An exposed β-strand poses a double problem for a binder: its backbone offers hydrogen bonds that demand precise alignment, while the side chains around it mix greasy surface with positive charge. The target here, a FlgD Ig-like domain-containing protein from unclassified Elusimicrobiota, presented such a site to a 77-residue minibinder. All structures and binding effects described were computed, not measured.

Target sequence: MAALAILCAGTLRAEGNPVQYLPGMAASGGLPREIITDLTNYPNPFDSRKPGMEGQTLISYMLAKDAKVSVEVYGLLGHRVRSWEFTAGANGGRQGSNLITWDGTNDAGRKVSKGGYLAQIVIETPETTVTAVRKIGVIH

Starting binder: DEEDEENLSEEELARRNVALFRAYVTGSNTPLIIDDDFTRKELVELMKFYAKLYEKKLTKEKKEFAKKMIKEAEKLQ

Backbone model:
Amino acid sequence: MAALAILCAGTLRAEGNPVQYLPGMAASGGLPREIITDLTNYPNPFDSRKPGMEGQTLISYMLAKDAKVSVEVYGLLGHRVRSWEFTAGANGGRQGSNLITWDGTNDAGRKVSKGGYLAQIVIETPETTVTAVRKIGVIH
Amino acid sequence: DEEDEENLSEEELARRNVALFRAYVTGSNTPLIIDDDFTRKELVELMKFYAKLYEKKLTKEKKEFAKKMIKEAEKLQ
């Protein structure tokens, strides 16, 4: 219901300061959201203290085409706890199904505390870059 | 299609506002896809996340405006 304050004809309506909330972005058909679909993780939440596969979550997504992908897991205050980079065509960056496991450890190999985390997936192709986000819960 | 905006839920508008906020703090037009299972509280937390993630790159003016946008979003919960 802030549509009038958000809806501007281009960025000119946001003069002097940052871009206002612009419904025009949402009205644009063909948003690149289709490059990645079915982003999920299972189990969610997951108990990172369990041994083996029960202590892991599988981050799963479909890509419409090969792409360079980075996956980063953050705590909610912006501290990065883990990251992966995948080249186009390899698992993590291939057209079709991709699976990445996270065992709830940070870059130092230590288990993270229980709580909420944010997975940020950045998909890069020559034509565009798209970011998708997923909530991940760690329980103990 | 211009009619799509009249059918948008308040939840969809909230997700779009987060995407605009991210574009503001990053300076990037890169699309942001947010699943529809984010609650409004979680969308506010996502705004705070991006403001924190980029805080070292923001001018004082941008930081203050970002804080105001977050405060406004909190009022809508």

The starting binder laid a short strand along target residues 131 to 133 and rested its second helix against the target's Tyr74, Leu77 and Leu118. Each step changed the parent sequence, meaning the best binder up to that point, and was compared with it.

## Step 1: Positions 33 and 34

In the binder's strand, isoleucine 33 went to asparagine and isoleucine 34 to tryptophan. Ile33 had paired with the backbone of target Thr131 and Val133 and touched Arg33, Val130 and Ala132; Ile34 had rested on Val133. The variant ranked far worse and was dropped. It could not be placed reliably, perhaps because both strand-favoring, β-branched side chains were gone.

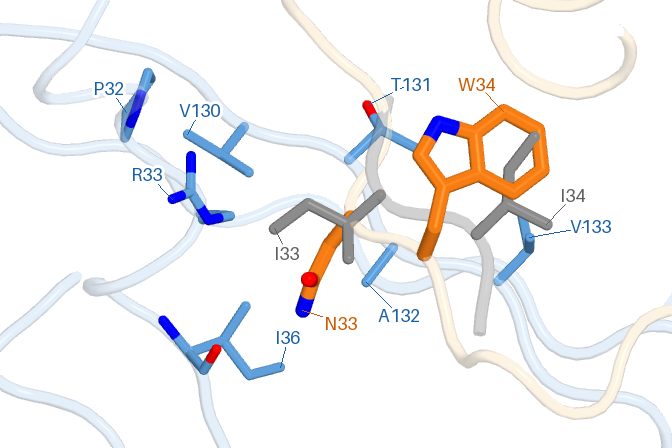
Isoleucine 33 to asparagine and isoleucine 34 to tryptophan, overlaid on the parent pose near target Val130 to Val133, with old side chains gray, new ones orange and target residues blue. Here and below, any dashes link polar atoms that lie close in one sampled model; the description keeps to bonds found in a majority of the models.

## Step 2: Positions 38 and 53

Phenylalanine 38, which lay against target Leu118, Val133 and Lys135, was changed to leucine, and leucine 53, against target Tyr74, to valine. The predicted effect was strongly negative, and neither was kept. No dependable binding mode emerged; the smaller side chains may have underfilled the interface.

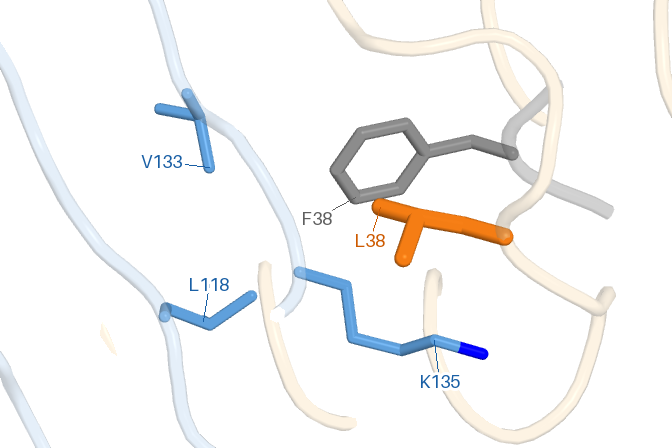
Phenylalanine 38 to leucine, beside target Leu118, Val133 and Lys135.

## Step 3: Positions 38 and 61

Phenylalanine 38 to glutamine, at that same patch, came with glutamate 61 to proline, where there was no lasting target contact. The pair was far inferior by the score and was discarded. The complex became uncertain, which could reflect lost hydrophobic contact, a proline disrupting the third helix, or both.

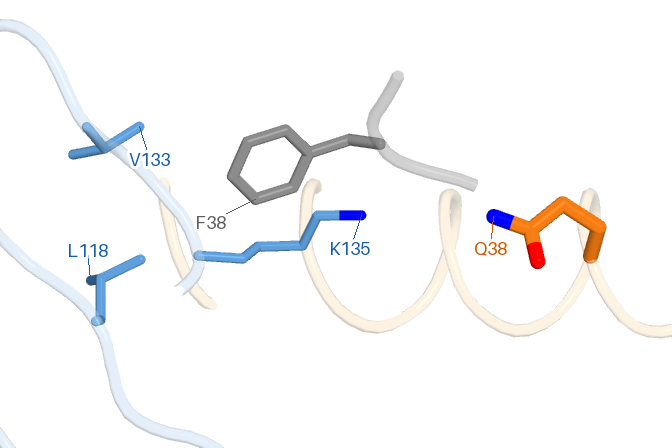
Phenylalanine 38 to glutamine, overlaid on the parent pose by target Leu118, Val133 and Lys135.

## Step 4: Position 37

Aspartate 37 was changed to histidine. This loop residue had formed a salt bridge with target Arg134 and a backbone hydrogen bond to Lys135. The ranking was essentially unchanged, so the parent sequence stayed. In a shifted pose, His37 only grazed those residues, suggesting that the salt bridge was dispensable.

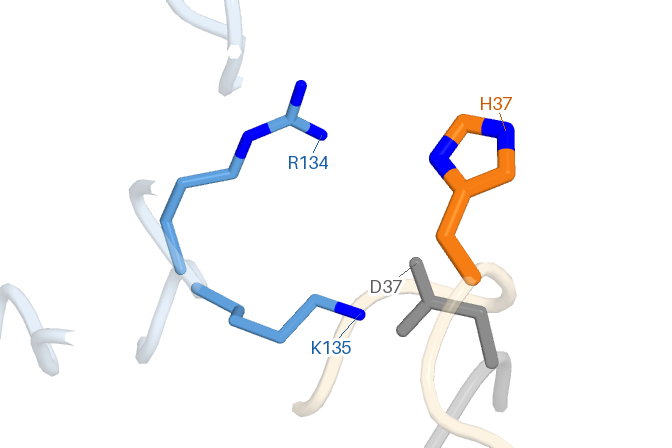
Aspartate 37 to histidine, near target Arg134 and Lys135.

## Step 5: Position 38

Phenylalanine 38, the partner of target Leu118, Val133 and Lys135, was changed alone to aspartate. This was predicted to diminish binding sharply and was rejected. The model found no convincing arrangement, probably because a carboxylate is costly to bury where an aromatic ring had covered nonpolar surface.

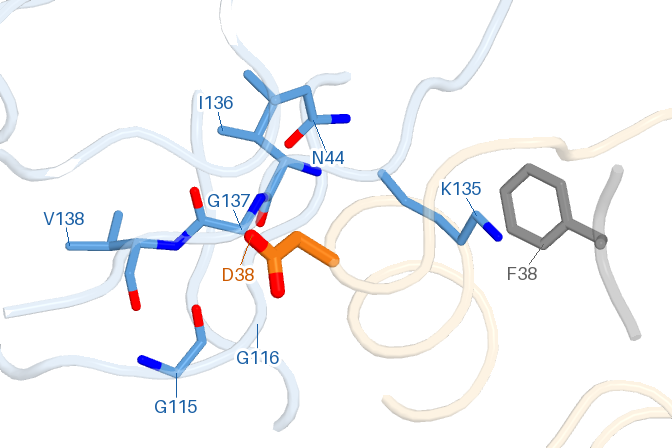
Phenylalanine 38 to aspartate, overlaid on the parent pose near target Gly116, Lys135 and Ile136.

## Step 6: Positions 65 and 76

In the third helix, phenylalanine 65 went to glutamine and leucine 76 to asparagine. Neither had consistently touched the target. The variant ranked far better and became the parent sequence. The pose shifted, but the new residues also lacked steady contacts, so the contacts did not explain the gain.

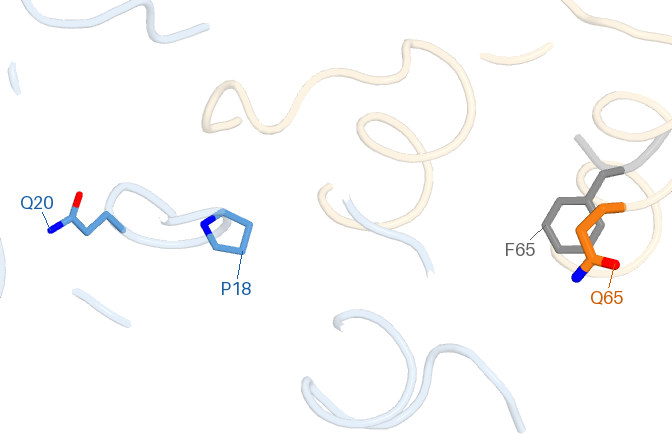
Phenylalanine 65 to glutamine, with target Pro18 and Gln20.

## Step 7: Position 52

Lysine 52, which leaned on target Leu77 from the second helix, was changed to asparagine. The result was far inferior by the score, and lysine stayed. The binder's placement became doubtful; asparagine plausibly lacked the long aliphatic stem needed to cover the leucine.

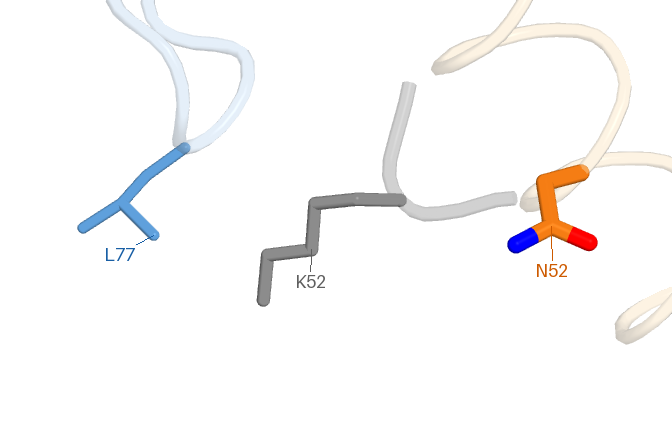
Lysine 52 to asparagine, overlaid on the parent pose beside target Leu77.

## Step 8: Positions 16 and 32

Arginine 16 to isoleucine was combined with leucine 32 to glutamine. The arginine had just brushed target Pro23, while the leucine, in the strand, lay against target Thr131. The predicted effect was strongly negative, and both were dropped. No reliable pose remained. A more polar strand may have been responsible, though neither change was isolated.

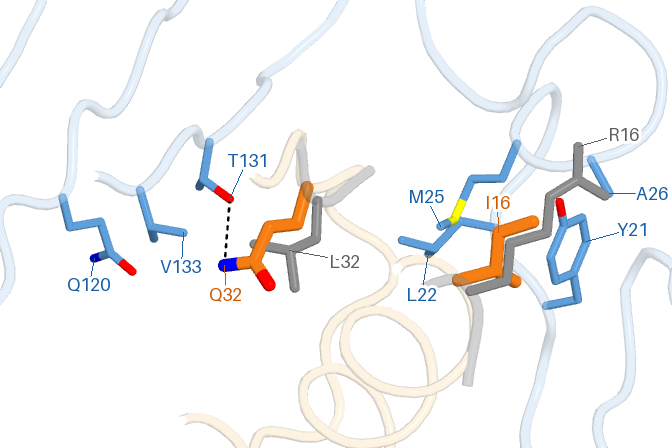
Arginine 16 to isoleucine and leucine 32 to glutamine, with target Leu22, Thr131 and Val133.

## Step 9: Positions 35 and 49

Aspartate 35, salt-bridged to target Arg134, went to glutamine, and phenylalanine 49, which covered target Tyr74, Gly78 and Leu118, went to asparagine. This variant ranked far worse and was set aside. Its binding geometry was unresolved, possibly through losing the charge pair, the aromatic cover, or both.

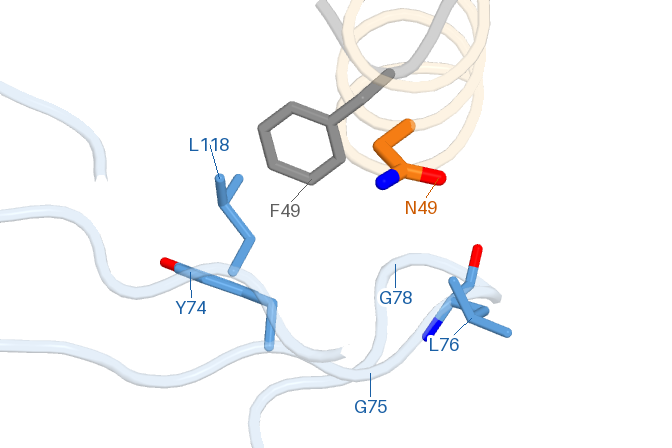
Phenylalanine 49 to asparagine, facing target Tyr74, Gly78 and Leu118.

## Step 10: Positions 20 and 52

Leucine 20, which skimmed target Ala9, and lysine 52, on target Leu77, were each changed to arginine. Together they were predicted to boost binding and entered the parent sequence. In the shifted pose, Arg20 had no stable partner, whereas Arg52 kept the Leu77 contact and hydrogen-bonded to the backbone of target Leu76. That bond may have helped, but the credit could not be divided.

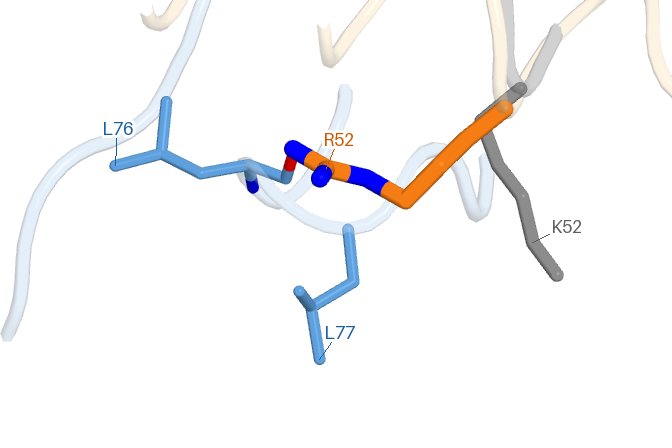
Lysine 52 to arginine, beside target Leu76 and Leu77.

## Step 11: Position 32

Leucine 32, by then touching target Thr131 and Val133, was changed to methionine. The variant was far inferior by the score and was not kept. Met32 touched only Val133, suggesting that a flexible, unbranched chain fitted less well despite being hydrophobic.

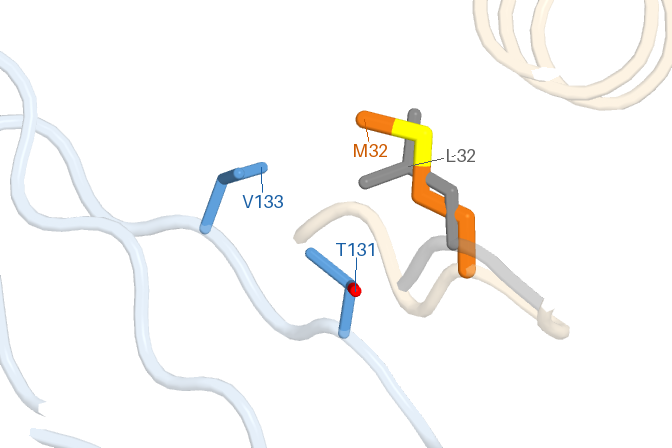
Leucine 32 to methionine, by target Thr131 and Val133.

## Step 12: Position 52

Arginine 52 to tryptophan replaced the residue engaging target Leu76 and Leu77. The predicted effect was strongly negative, so arginine remained. Trp52 lay on target Leu77 and Gly78 without the hydrogen bond, and binder Thr30 lost contact with target Val130. The bulky ring may have forced the accompanying shift in pose.

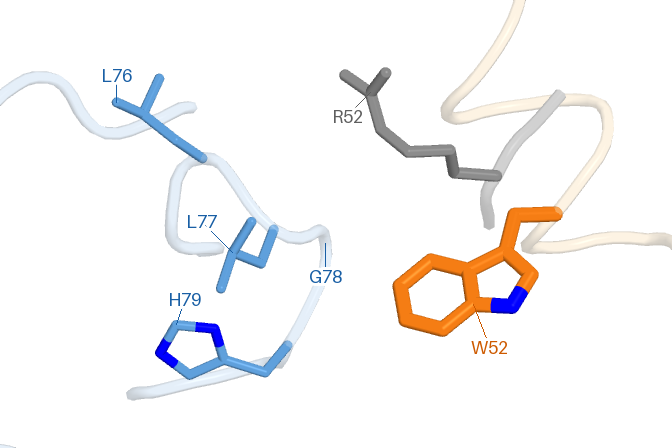
Arginine 52 to tryptophan, along target Leu76 to His79.

## Step 13: Positions 22 and 37

Arginine 22 went to serine and aspartate 37 to glutamine. The former had touched and hydrogen-bonded to target Thr131; the latter had engaged target Arg134 and Lys135. The pair ranked worse and was dropped. After a shift in pose, Gln37 still touched both partners and bonded to the Lys135 backbone, but Ser22 had no lasting contact. Since position 37 had tolerated histidine, the short serine seemed the likelier cause.

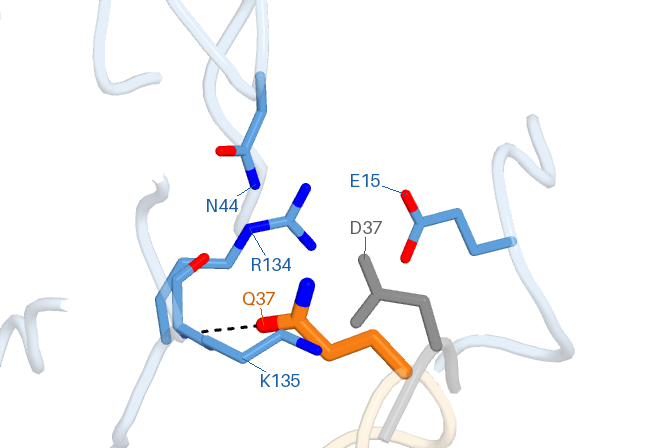
Aspartate 37 to glutamine, near target Arg134 and Lys135.

## Step 14: Position 22

Arginine 22, reaching from the first helix to target Thr131, was changed to tyrosine. This was superior by the score and was carried forward. Tyr22 preserved both the packing and the hydrogen bond. As the binder moved, its Asp35 gained backbone pairing with target Val133, its Leu46 reached that valine, and its Tyr50 settled against target Gln120. The rigid ring may have encouraged this closer seating.

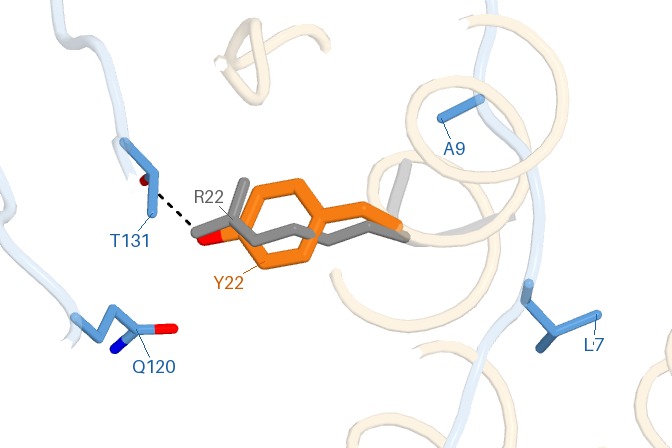
Arginine 22 to tyrosine near target Gln120 and Thr131, with the old binder overlaid on the new pose.

## Step 15: Position 53

Leucine 53, resting on target Tyr74, was changed to lysine. Binding was predicted to diminish greatly, and leucine was retained. Lys53 still met Tyr74, but the pose moved and binder Leu46 lost target Val133. A charge was probably unwelcome in this hydrophobic cluster.

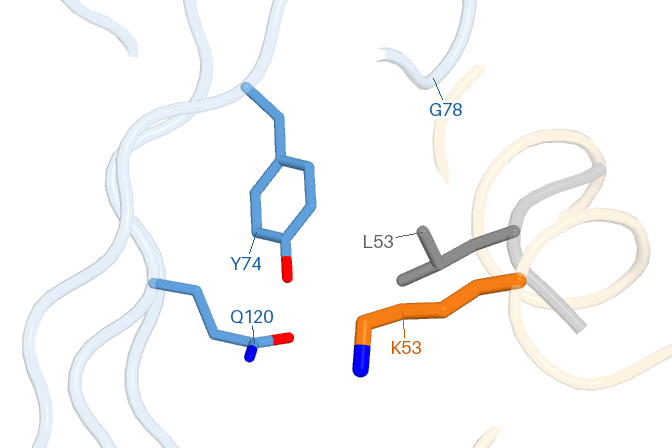
Leucine 53 to lysine, with target Tyr74, Gly78 and Gln120.

## Step 16: Position 34

Isoleucine 34 to valine shortened a strand residue lying on target Val133. The predicted effect was about neutral, leaving the parent sequence in place. Val34 held that contact in a shifted pose, so a smaller β-branched hydrophobe appeared sufficient.

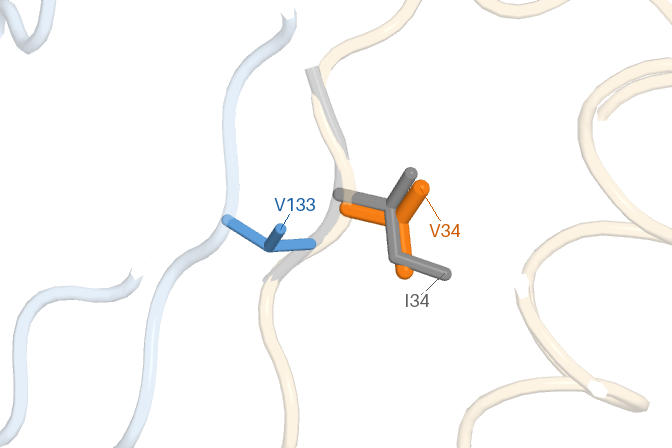
Isoleucine 34 to valine beside target Val133, with the old binder overlaid on the new pose.

## Step 17: Positions 38 and 53

Phenylalanine 38 to tyrosine was paired with leucine 53 to lysine. The ring had touched target Leu118 and Val133 through Lys135, and the leucine target Tyr74. The variant ranked far worse and was rejected. Tyr38 hydrogen-bonded to the Lys135 backbone but left Leu118, while Lys53 hydrogen-bonded to Tyr74. In the altered pose, binder Asp35 and Leu46 lost their contacts with target Val133. Lys53 alone had already been very costly, so the tyrosine's share remained unclear.

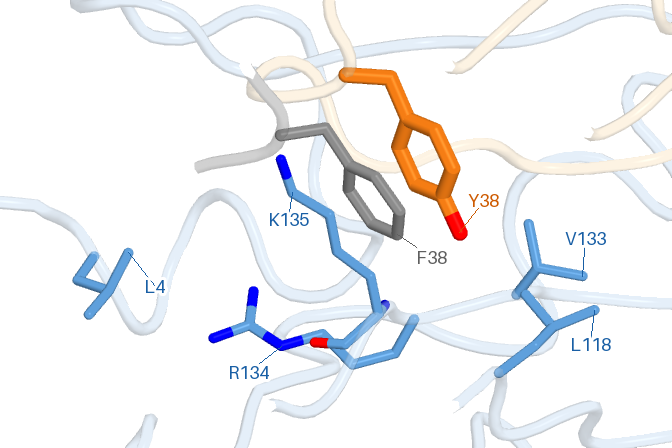
Phenylalanine 38 to tyrosine, among target Leu118, Val133, Arg134 and Lys135.

## What the target favored

The best design came from step 14 and ranked far better than the start, with a confidently predicted interface. It carried Arg20, Tyr22, Arg52, Gln65 and Asn76.

Final binder: DEEDEENLSEEELARRNVARFYAYVTGSNTPLIIDDDFTRKELVELMKFYARLYEKKLTKEKKEQAKKMIKEAEKNQ

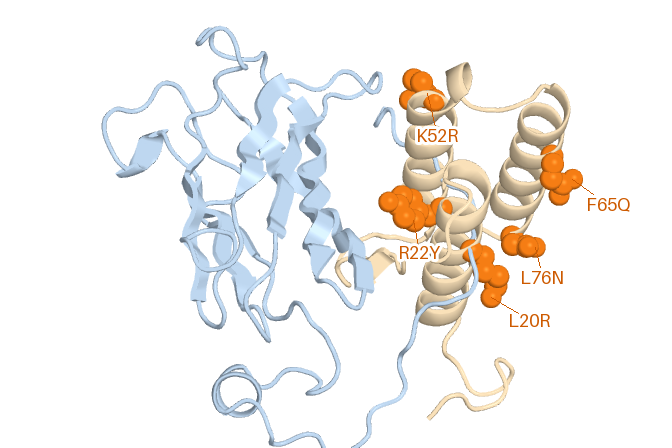
The final complex, with the target pale blue, the binder pale orange and side chains that differ from the start as orange spheres.

The predictions favored a binder strand paired with target Thr131 to Val133 and bearing branched hydrophobes: Leu32, Ile33, and isoleucine or valine at 34. Beside it, binder Phe38, Leu46, Phe49 and Leu53 covered the target surface around Tyr74, Leu118 and Val133. Side chains that both packed and hydrogen-bonded suited the margins, with tyrosine at binder position 22 and arginine at 52. Polar residues at 65 and 76 were favored as a pair, for unexplained reasons, while the charge at 37 appeared optional.

The predictions argued against introducing charge at binder positions 38 or 53, methionine at 32, and either a short amide or a bulky ring at 52. Polar replacements in the strand or at 49 also fared poorly, although they were only tried alongside other changes.